# Antibody substitutions against a Methylobacterium TIGR03809 family protein

The site on this Methylobacterium TIGR03809 family protein posed a mixed chemical problem: its helices and a short loop presented hydrophobic side chains among positively charged arginines. An antibody Fv had to cover the oily surface while accommodating charges that are costly to bury. All structures and binding outcomes here were computational estimates, and none was measured.

Target sequence: MDIERLAETESTLSITDRLWRAEMRKVFGSDGVLLHGFGAERQGAPGTRLRTAFEARRSAIAAWRHVRRPAA

Starting Fv: VH: EVQLVESGGGLVKPGGSLRLSCAASGFTISSYYMHWVRQAPGKGLEWVSSIFSDEITIYYADSVKGRFTISRDNSGNSLFLQMNSLRVEDTAVYYCARDDKVSGSSYYYGYMDNWGQGTLVTVSS VL: QSVLTQTPSASGTPGQRVTISCSGSRSNIGDNFVYWFQQFPGAAPQLLIYRNNKRQSGVPARFSGSKSDTSASLAISGLRSEDEAHYYCAAADLILEEVVFGGGTKVTVL

The two are predicted to dock like this:
């Protein structure tokens, strides 16, 4: 496992997760993450700031998951 | 009365495929988040997959990604799990479960208030 | 290795209080509702507690749930022989993008 790459992906995930949570609260209120964070609405409507934050976060999760994946 | 009935389990060799079905009655499946949960003999519960009422939002456990596909047929009021490239580790009773939210789209995940009785999948040489 | 850590077993005599713990992380128990399921041998699981601390219809008041930070707890006050079962906690995990269960706790009534 590449420790430097792991640290980079964890940092990007932390930043994008924080941004996505902020956008969720703007759109859905203070309980937005609790009420909508696992649901379909977590992605936001096309062209919105929430959608942009969702997509960035999804990419960060994918990168982080890939670095952690056991060798095939 | 809400009922879920699983079928399609059986004995299959490693590398094989099975398609599980879950017939729903007493509610409209398209209005609910639906889940597959499995339990290996003598072991705990392991979530497998969920499909949301919008049919776009689908989740899979990491252990089954790329091998299993959740789907549903709204006209037949049924949920499915297509299982490919089966492994011994997939041996389990597979349960179909409904989210307990009834209002179309569920944000609270009243999680799994109704379960079927399960169908056994055995993957063995 | 379950994502949520439960004590594997708990026991008590009739009338005693038994507490089951469930430890997780911010992305699951911290950010999401916790659910508890009861499973008798040979049967499908049944929902016991939803949204951290609400009892499902038909569940006796002696069952209670709570959540603090990234941990959840199920308590059975006034333990009865019919409470002998396996108990599982569950929550969505927003980072793993999965529903996660605890490994289960077998409650034994002595």
């Amino acid at each position: 496992m590449d420790i430097e790459r792991l640290a980079e992906t964890e940092s990007t995930l932390s930043i994008t997760d924080r941004l996505w949570r902020a956008e969720m609260r703007k759109v859905f209120g203070s309980d937005g993450v609790l009420l909508h964070g696992f649901g379909a609405e977590r992605q936001g409507a096309p062209g919105t700031r929430l959608r942009t934050a969702f997509e960035a976060r999804r990419s960060a999760i994918a990168a982080w998951r890939h670095v952690r994946r056991p060798a095939a | 009365e809400v009922q879920l009935v699983e079928s399609g389990g059986g004995l299959v060799k490693p590398g094989g495929s099975l398609r599980l079905s879950c017939a729903a009655s007493g509610f409209t499946i398209s209005s609910y988040y639906m889940h597959w949960v499995r339990q290996a003999p003598g072991k705990g519960l392991e979530w497998v997959s969920s499909i949301f009422s919008d049919e776009i939002t689908i989740y899979y456990a990491d252990s089954v990604k790329g091998r299993f596909t959740i789907s549903r047929d709204n006209s037949g009021n049924s949920l499915f799990l297509q299982m490919n490239s089966l492994r011994v580790e997939d041996t389990a009773v597979y349960y179909c479960a409904r989210d307990d939210k009834v209002s179309g789209s569920s944000y609270y995940y009243g999680y799994m208030d109704n379960w079927g009785q399960g169908t056994l999948v055995t993957v063995s040489s | 290795q379950s994502v949520l850590t439960q004590t594997p077993s708990a026991s008590g005599t009739p009338g005693q209080r038994v507490t089951i713990s469930c430890s997780g992380s911010r992305s699951n128990i911290g950010d999401n509702f916790v659910y508890w399921f009861q499973q008798f041998p040979g049967a499908a699981p049944q929902l016991l507690i939803y949204r951290n601390n609400k009892r499902q219809s038909g569940v006796p008041a002696r069952f209670s749930g709570s959540k603090s930070d990234t941990s959840a707890s199920l308590a059975i006050s006034g333990l009865r022989s019919e409470d002998e079962a396996h108990y599982y906690c569950a929550a969505a995990d927003l980072i793993l993008e999965e529903v996660v269960f605890g490994g289960g706790t077998k409650v034994t009534v002595l």

Residues are numbered sequentially along each chain, not by an antibody scheme. At the start, the third light-chain loop lay against target Leu13, Phe38 and Trp64, while the first met target Arg21 and Leu34. The second heavy-chain loop reached target Phe38 and Arg42, and the third touched target Leu35 and Phe38. Each variant was compared with the parent sequence, meaning the best design up to that point.

## Variant 1

Following heavy-chain p.Thr57Val and light-chain p.Leu94Trp, predicted binding was greatly reduced. The threonine had rested against target Ala40, while the leucine had covered target Gly37 and Phe38 and hydrogen-bonded through its backbone to target Arg57. The variant could not be placed reliably, leaving its contacts unknown. Tryptophan may have been too bulky, but neither substitution was isolated, and neither was kept.

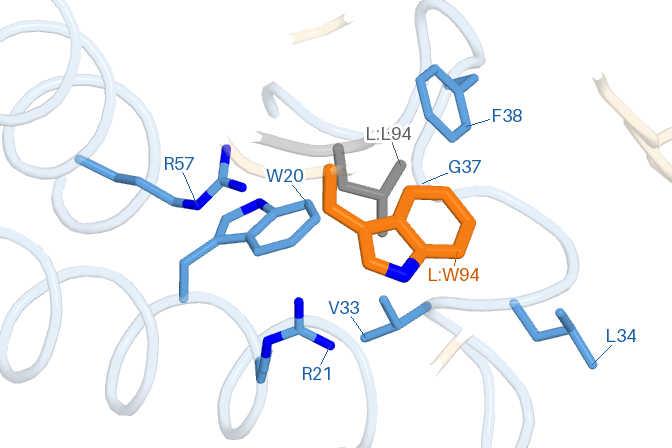
Light-chain p.Leu94Trp near target Trp20, Gly37, Phe38 and Arg57, with the old side chain gray, the new one orange and target residues blue. Throughout, dashed lines are the polar contacts of just the one model drawn; the text counts only contacts that most of the models share.

## Variant 2

Heavy-chain p.Tyr107Asp with heavy-chain p.Tyr111Arg was likely a wash for predicted binding. Aspartate gave up the tyrosine's packing against target Leu35, and heavy-chain position 111 had no stable contact before or after. Light-chain Leu94 gained contact with target Val33, possibly offsetting the loss. The parent sequence stayed.

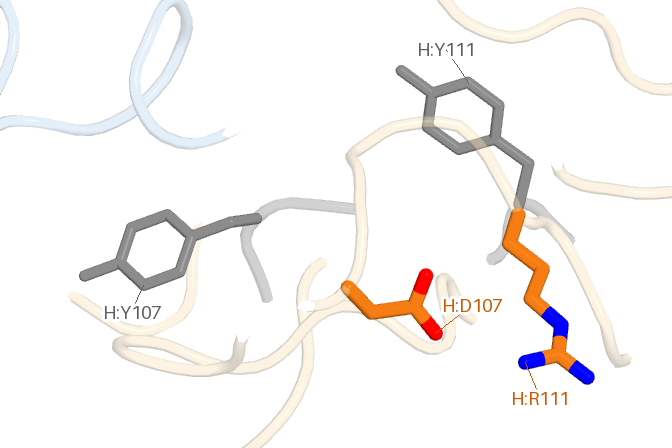
Heavy-chain p.Tyr107Asp and p.Tyr111Arg, with the old binder overlaid on the new pose and no target residue near enough to draw.

## Variant 3

The variant carrying heavy-chain p.Tyr108Arg and light-chain p.Phe33Leu came out near parity in predicted affinity. Arginine lost the tyrosine's contact with target Leu35, and leucine only grazed target Leu34, where phenylalanine had packed. Heavy-chain Ser106 may have compensated by hydrogen-bonding to the backbone of target Leu35 and settling against target Phe38. Neither substitution was carried forward.

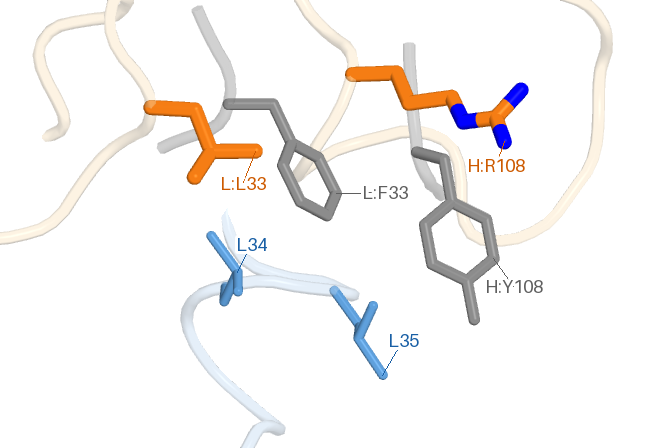
Light-chain p.Phe33Leu and heavy-chain p.Tyr108Arg beside target Leu34 and Leu35.

## Variant 4

For light-chain p.Leu96Ile, the model expected binding to fall. Both residues lay against target Trp64 and made a backbone hydrogen bond to target Arg65, so the contacts did not explain the decline. Isoleucine branches nearer the backbone, which may have suited the loop less well. Leucine was retained.

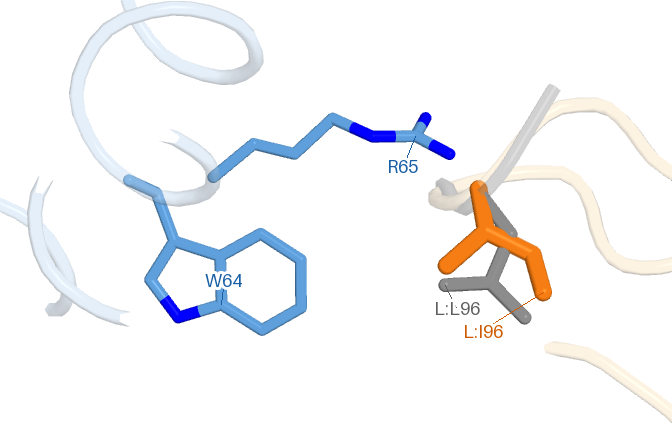
Light-chain p.Leu96Ile beside target Trp64 and Arg65.

## Variant 5

Once heavy-chain p.Tyr107Ser and light-chain p.Ile95Phe were introduced, the parent sequence was roughly matched in predicted binding. Serine only brushed target Leu35 and His36, whereas tyrosine had packed against the former. Phenylalanine kept isoleucine's contact with target Leu13 but exchanged target Trp64 for Asp17 and Arg57. Light-chain Leu96 also left target Trp64, while light-chain Phe33 reached target Leu35. Gains and losses seemingly balanced, and the pair was not adopted.

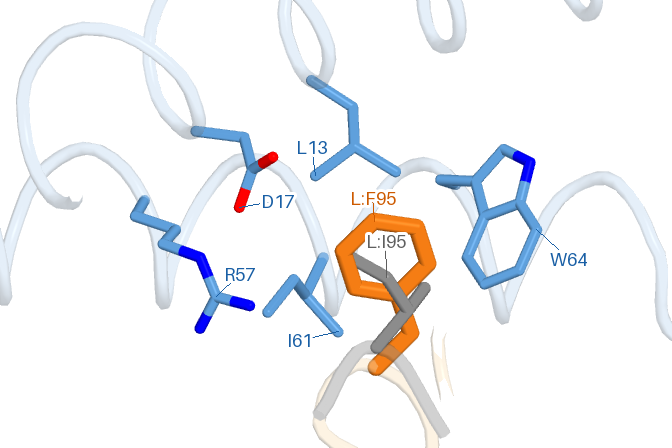
Light-chain p.Ile95Phe among target Leu13, Asp17, Arg57 and Trp64.

## Variant 6

With heavy-chain p.Tyr111Phe and light-chain p.Ala92Pro, predicted binding improved. Heavy-chain position 111 still had no stable contact, and proline met target Phe38 as alanine had. Light-chain Phe33 gained target Leu35, while target Phe38 lost its hydrogen bond from heavy-chain Tyr59 and its packing with heavy-chain Tyr109. Proline may have stiffened the loop in a useful shape, though the two effects were not separated. Both substitutions entered the parent sequence.

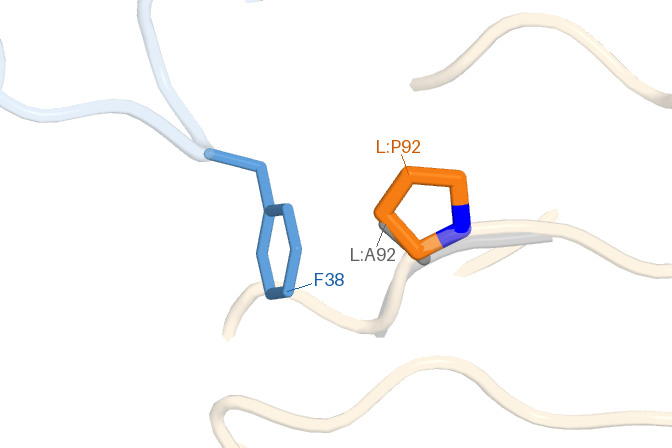
Light-chain p.Ala92Pro beside target Phe38.

## Variant 7

Following heavy-chain p.Tyr33Asn and light-chain p.Asn32Ser, modelled binding was enhanced. Before and after, the heavy-chain position lacked a stable contact and the light-chain position only skimmed target Leu34. New packing appeared elsewhere, between heavy-chain Asp62 and target Arg65 and between light-chain Ile95 and target Asp17. The benefit was probably indirect, and both substitutions were carried forward.

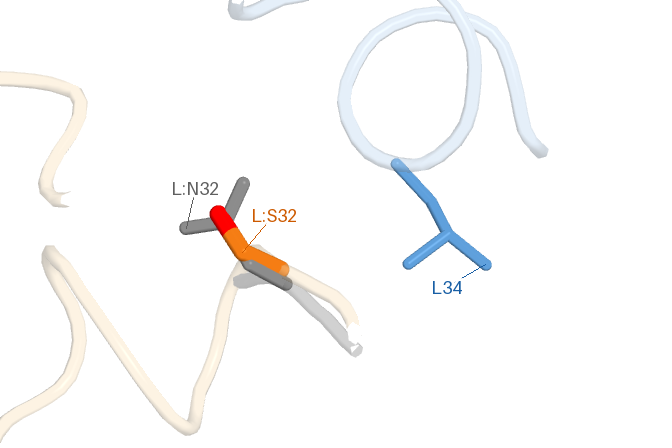
Light-chain p.Asn32Ser beside target Leu34.

## Variant 8

Light-chain p.Asp31Gly was predicted to be an improvement. Aspartate had formed a salt bridge with target Arg21 and packed against target Val33, whereas glycine only grazed these and target Leu34. However, the backbones of light-chain Arg26 and Gly30 now hydrogen-bonded to target Arg21, and heavy-chain Tyr59 regained its bond to the backbone of target Phe38. Heavy-chain Asp62 lost target Arg65 and Arg69, and light-chain Ile95 lost target Asp17.

Glycine's flexibility may have let the loop hold the target arginine with its backbone, outweighing an exposed salt bridge. The substitution joined the parent sequence.

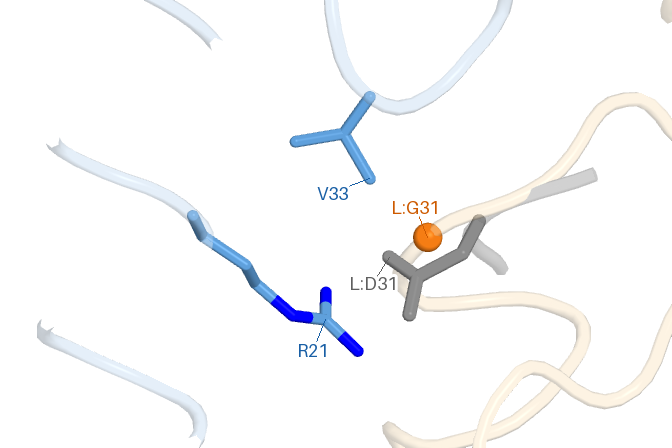
Light-chain p.Asp31Gly beside target Arg21 and Val33.

## Variant 9

The variant with heavy-chain p.Phe52Met and light-chain p.Ile95Gln showed a large loss of predicted affinity. Methionine preserved packing against target Phe38. Glutamine kept target Leu13 and Trp64 but lost isoleucine's contact with target Ile61 and its backbone bond to target Arg65. A polar amide plausibly suited this hydrophobic patch poorly, although removing the heavy-chain ring may also have mattered. Both were dropped.

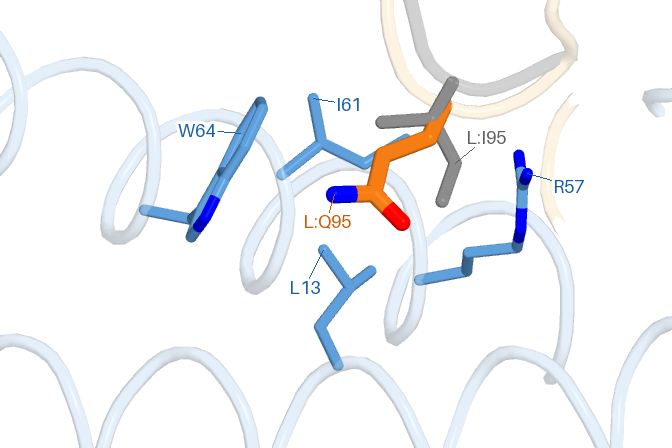
Light-chain p.Ile95Gln among target Leu13, Arg57, Ile61 and Trp64.

## Variant 10

For heavy-chain p.Tyr59Trp and p.Tyr108Trp, the model expected binding to fall sharply. Heavy-chain Tyr59 had packed against target Phe38 and Arg42, hydrogen-bonding to both; tryptophan kept only the Phe38 packing. Heavy-chain Trp108 reached target Phe38, where tyrosine had merely brushed target Leu35. Light-chain Val99 lost target Phe38, and light-chain Leu96 gained target Trp64. Extra aromatic surface apparently could not replace the hydrogen bonds, and the parent sequence stood.

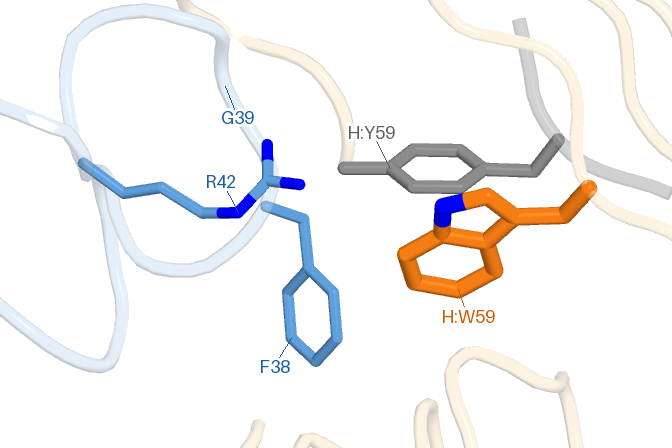
Heavy-chain p.Tyr59Trp beside target Phe38, Gly39 and Arg42.

## Variant 11

When light-chain p.Phe33Leu and p.Glu97Gln were introduced, the parent sequence remained by far the better predicted binder. Leucine held target Leu34 but lost Leu35. Neutral glutamine gave up the salt bridge to target Arg42 and lay against target Ile61 instead. The light-chain backbone bonds to target Arg21 also disappeared. A new salt bridge from light-chain Glu98 to target Arg65 evidently did not compensate, though either substitution could have driven the decline.

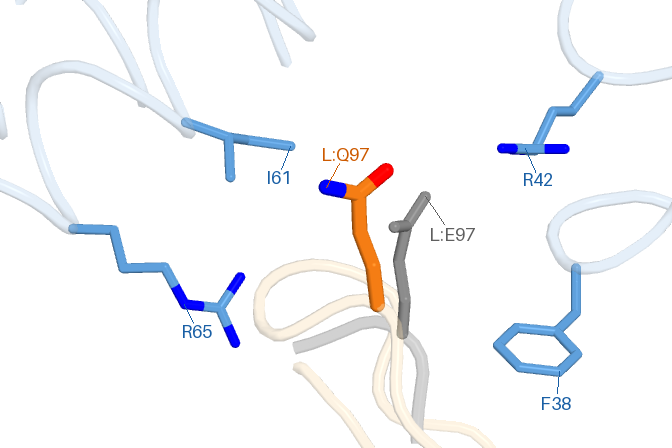
Light-chain p.Glu97Gln among target Phe38, Arg42, Ile61 and Arg65.

## Variant 12

With heavy-chain p.Phe52Tyr and light-chain p.Leu94Ala, computed binding weakened greatly. Both original residues had touched target Phe38, and the leucine also met target Trp20, Gly37 and Arg57. No dependable pose emerged, and the pair was discarded. Together with variant 1, this suggested that light-chain position 94 needed a medium-sized side chain, although a second substitution clouded each case.

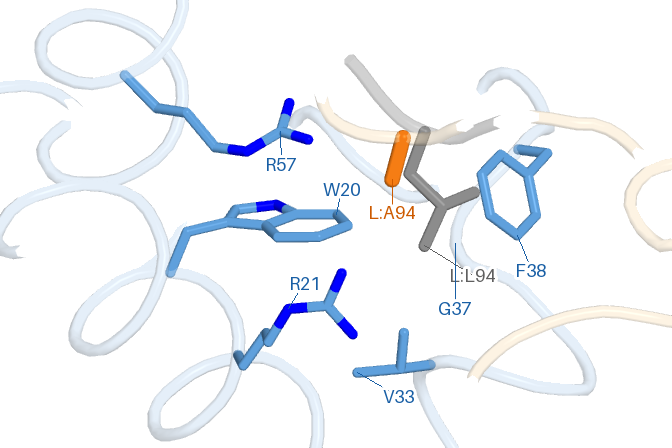
Light-chain p.Leu94Ala near target Trp20, Gly37, Phe38 and Arg57.

## Variant 13

Following heavy-chain p.Tyr59Met and light-chain p.Ile95Val, predicted binding was sharply reduced. Methionine retained packing against target Phe38 but lost tyrosine's hydrogen bonds and all contact with target Arg42. The shorter valine kept target Ile61 and Trp64 while losing target Leu13 and the backbone bond to target Arg65. Hydrophobic character alone seemed insufficient, and neither substitution was kept.

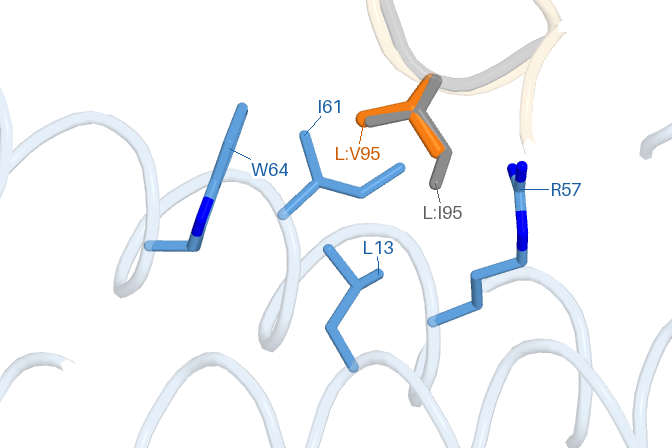
Light-chain p.Ile95Val among target Leu13, Arg57, Ile61 and Trp64.

## Variant 14

Heavy-chain p.Tyr108Phe with light-chain p.Arg26Tyr was predicted to be a major setback. The heavy-chain position lost only a glancing contact with target Leu35. Light-chain Tyr26 kept the backbone bond to target Arg21 but stopped packing against it, and replaced the salt bridge to target Asp17 with simple packing. Light-chain Val99 also left target Phe38. The salt bridge may have been worth more than relief from repulsion between the two arginines. The parent sequence was retained.

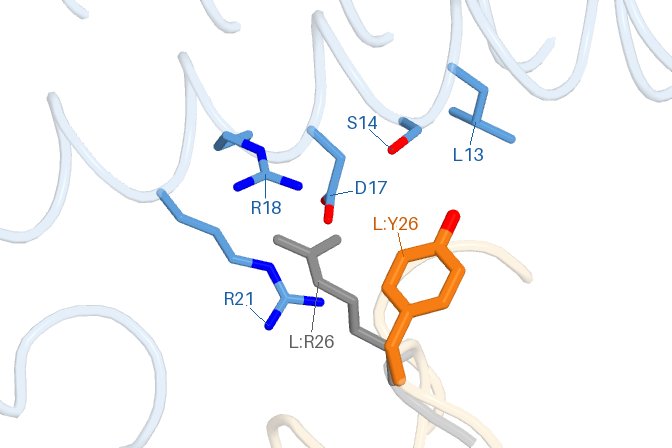
Light-chain p.Arg26Tyr near target Asp17, Arg18 and Arg21.

## Variant 15

The variant combining heavy-chain p.Tyr59Ala and p.Tyr107Phe suffered a large loss of predicted affinity. Alanine scarcely reached target Phe38 and lost target Arg42. In this parent sequence, heavy-chain Tyr107 lay against target Leu35, His36 and Phe38; phenylalanine kept only the first two. Both tyrosines had hydrogen-bonded to the backbone of target Phe38, so their missing hydroxyls plausibly contributed. Light-chain Arg26 also lost its bonds to target Asp17 and Arg21. Despite some new packing elsewhere, the pair was dropped.

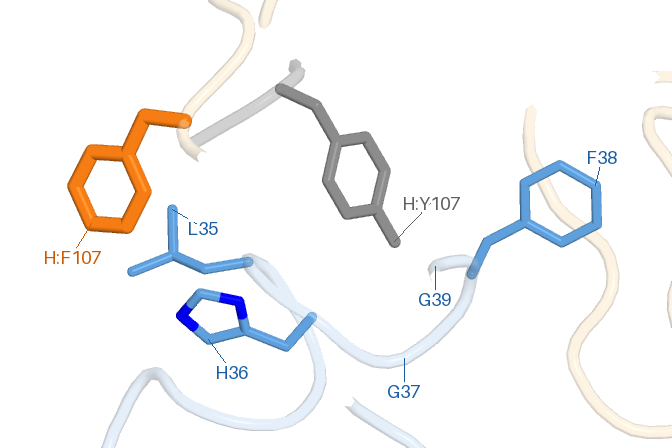
Heavy-chain p.Tyr107Phe beside target Leu35, His36 and Phe38.

## Variant 16

For light-chain p.Ser27Ala and p.Phe33Leu, the model expected binding to fall steeply. Alanine, like serine, only grazed target Arg21. Leucine kept target Leu34 but lost Leu35, and light-chain Gly30 lost its bond to target Arg21. The same leucine had been tolerated in variant 3, with a different partner and before the phenylalanine reached target Leu35, so the ring's value may have depended on context. Neither substitution was adopted.

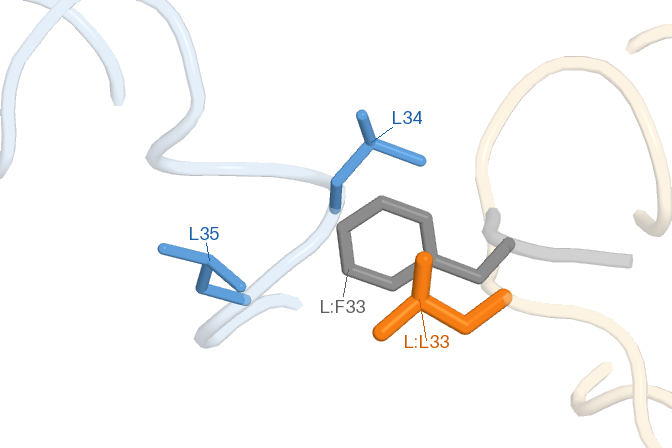
Light-chain p.Phe33Leu beside target Leu34 and Leu35.

## Variant 17

When light-chain p.Ile95Phe was introduced alone, the parent sequence remained the better predicted binder. Phenylalanine kept target Leu13 and Trp64 and added Asp17, but lost target Ile61 and the backbone bond to target Arg65. The ring probably fitted this patch less well than isoleucine. Its neutral showing in variant 5 had involved another background and a second substitution.

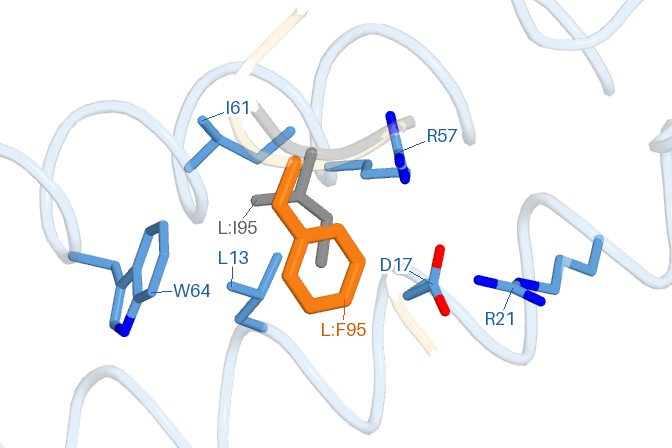
Light-chain p.Ile95Phe among target Leu13, Asp17, Ile61 and Trp64.

## Variant 18

With heavy-chain p.Thr57Tyr and p.Tyr107Asn, predicted binding weakened. Threonine had only skimmed the target loop, and its replacement packed against target Ala40 and Arg42. Asparagine, however, kept none of heavy-chain Tyr107's contacts with target Leu35, His36 and Phe38. That loss probably outweighed the added packing, and the parent sequence stayed.

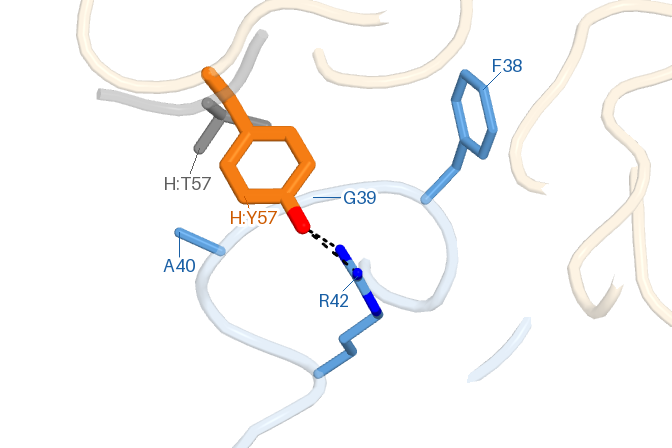
Heavy-chain p.Thr57Tyr beside target Phe38, Gly39, Ala40 and Arg42.

## The resulting design and what the predictions favored

Variant 8 was the best design, with a confidently modelled interface and far better predicted binding than the start. It carried heavy-chain p.Tyr33Asn and p.Tyr111Phe, and light-chain p.Asp31Gly, p.Asn32Ser and p.Ala92Pro.

Final Fv: VH: EVQLVESGGGLVKPGGSLRLSCAASGFTISSYNMHWVRQAPGKGLEWVSSIFSDEITIYYADSVKGRFTISRDNSGNSLFLQMNSLRVEDTAVYYCARDDKVSGSSYYYGFMDNWGQGTLVTVSS VL: QSVLTQTPSASGTPGQRVTISCSGSRSNIGGSFVYWFQQFPGAAPQLLIYRNNKRQSGVPARFSGSKSDTSASLAISGLRSEDEAHYYCAAPDLILEEVVFGGGTKVTVL

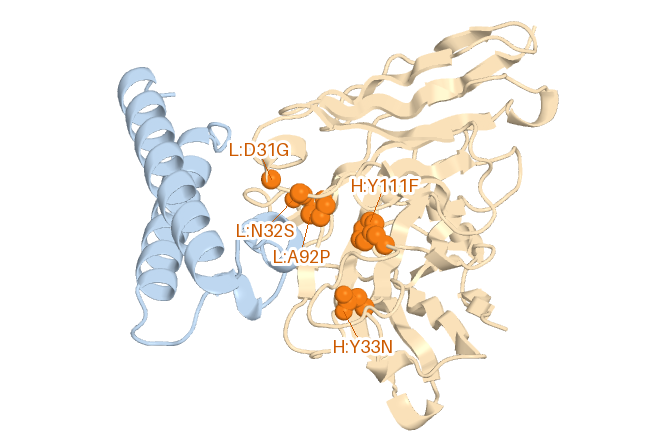
The final complex, with the target pale blue, the binder pale orange and side chains that differ from the start as orange spheres.

The predictions favored surrounding target Phe38 with heavy-chain aromatics (Phe52, Tyr59, Tyr107) and light-chain aliphatics (Pro92, Leu94, Val99), with both tyrosines also supplying hydrogen bonds. They favored light-chain Ile95 against target Leu13, Ile61 and Trp64, and light-chain Phe33 across target Leu34 and Leu35. The preferred charge pairs were light-chain Glu97 with target Arg42 and light-chain Arg26 with target Asp17. Most of this was inferred from contacts and paired substitutions; only the preferences for light-chain Gly31, Ile95 and Leu96 were tested singly.

Predicted gains came largely from the margins of the interface, plausibly by adjusting loop shape, as when the light-chain backbone engaged target Arg21. The changes to avoid were resizing light-chain Leu94 or Ile95, making the latter polar, placing isoleucine at light-chain position 96, removing the hydroxyls directed at target Phe38, and giving up the salt bridges to target Asp17 and Arg42.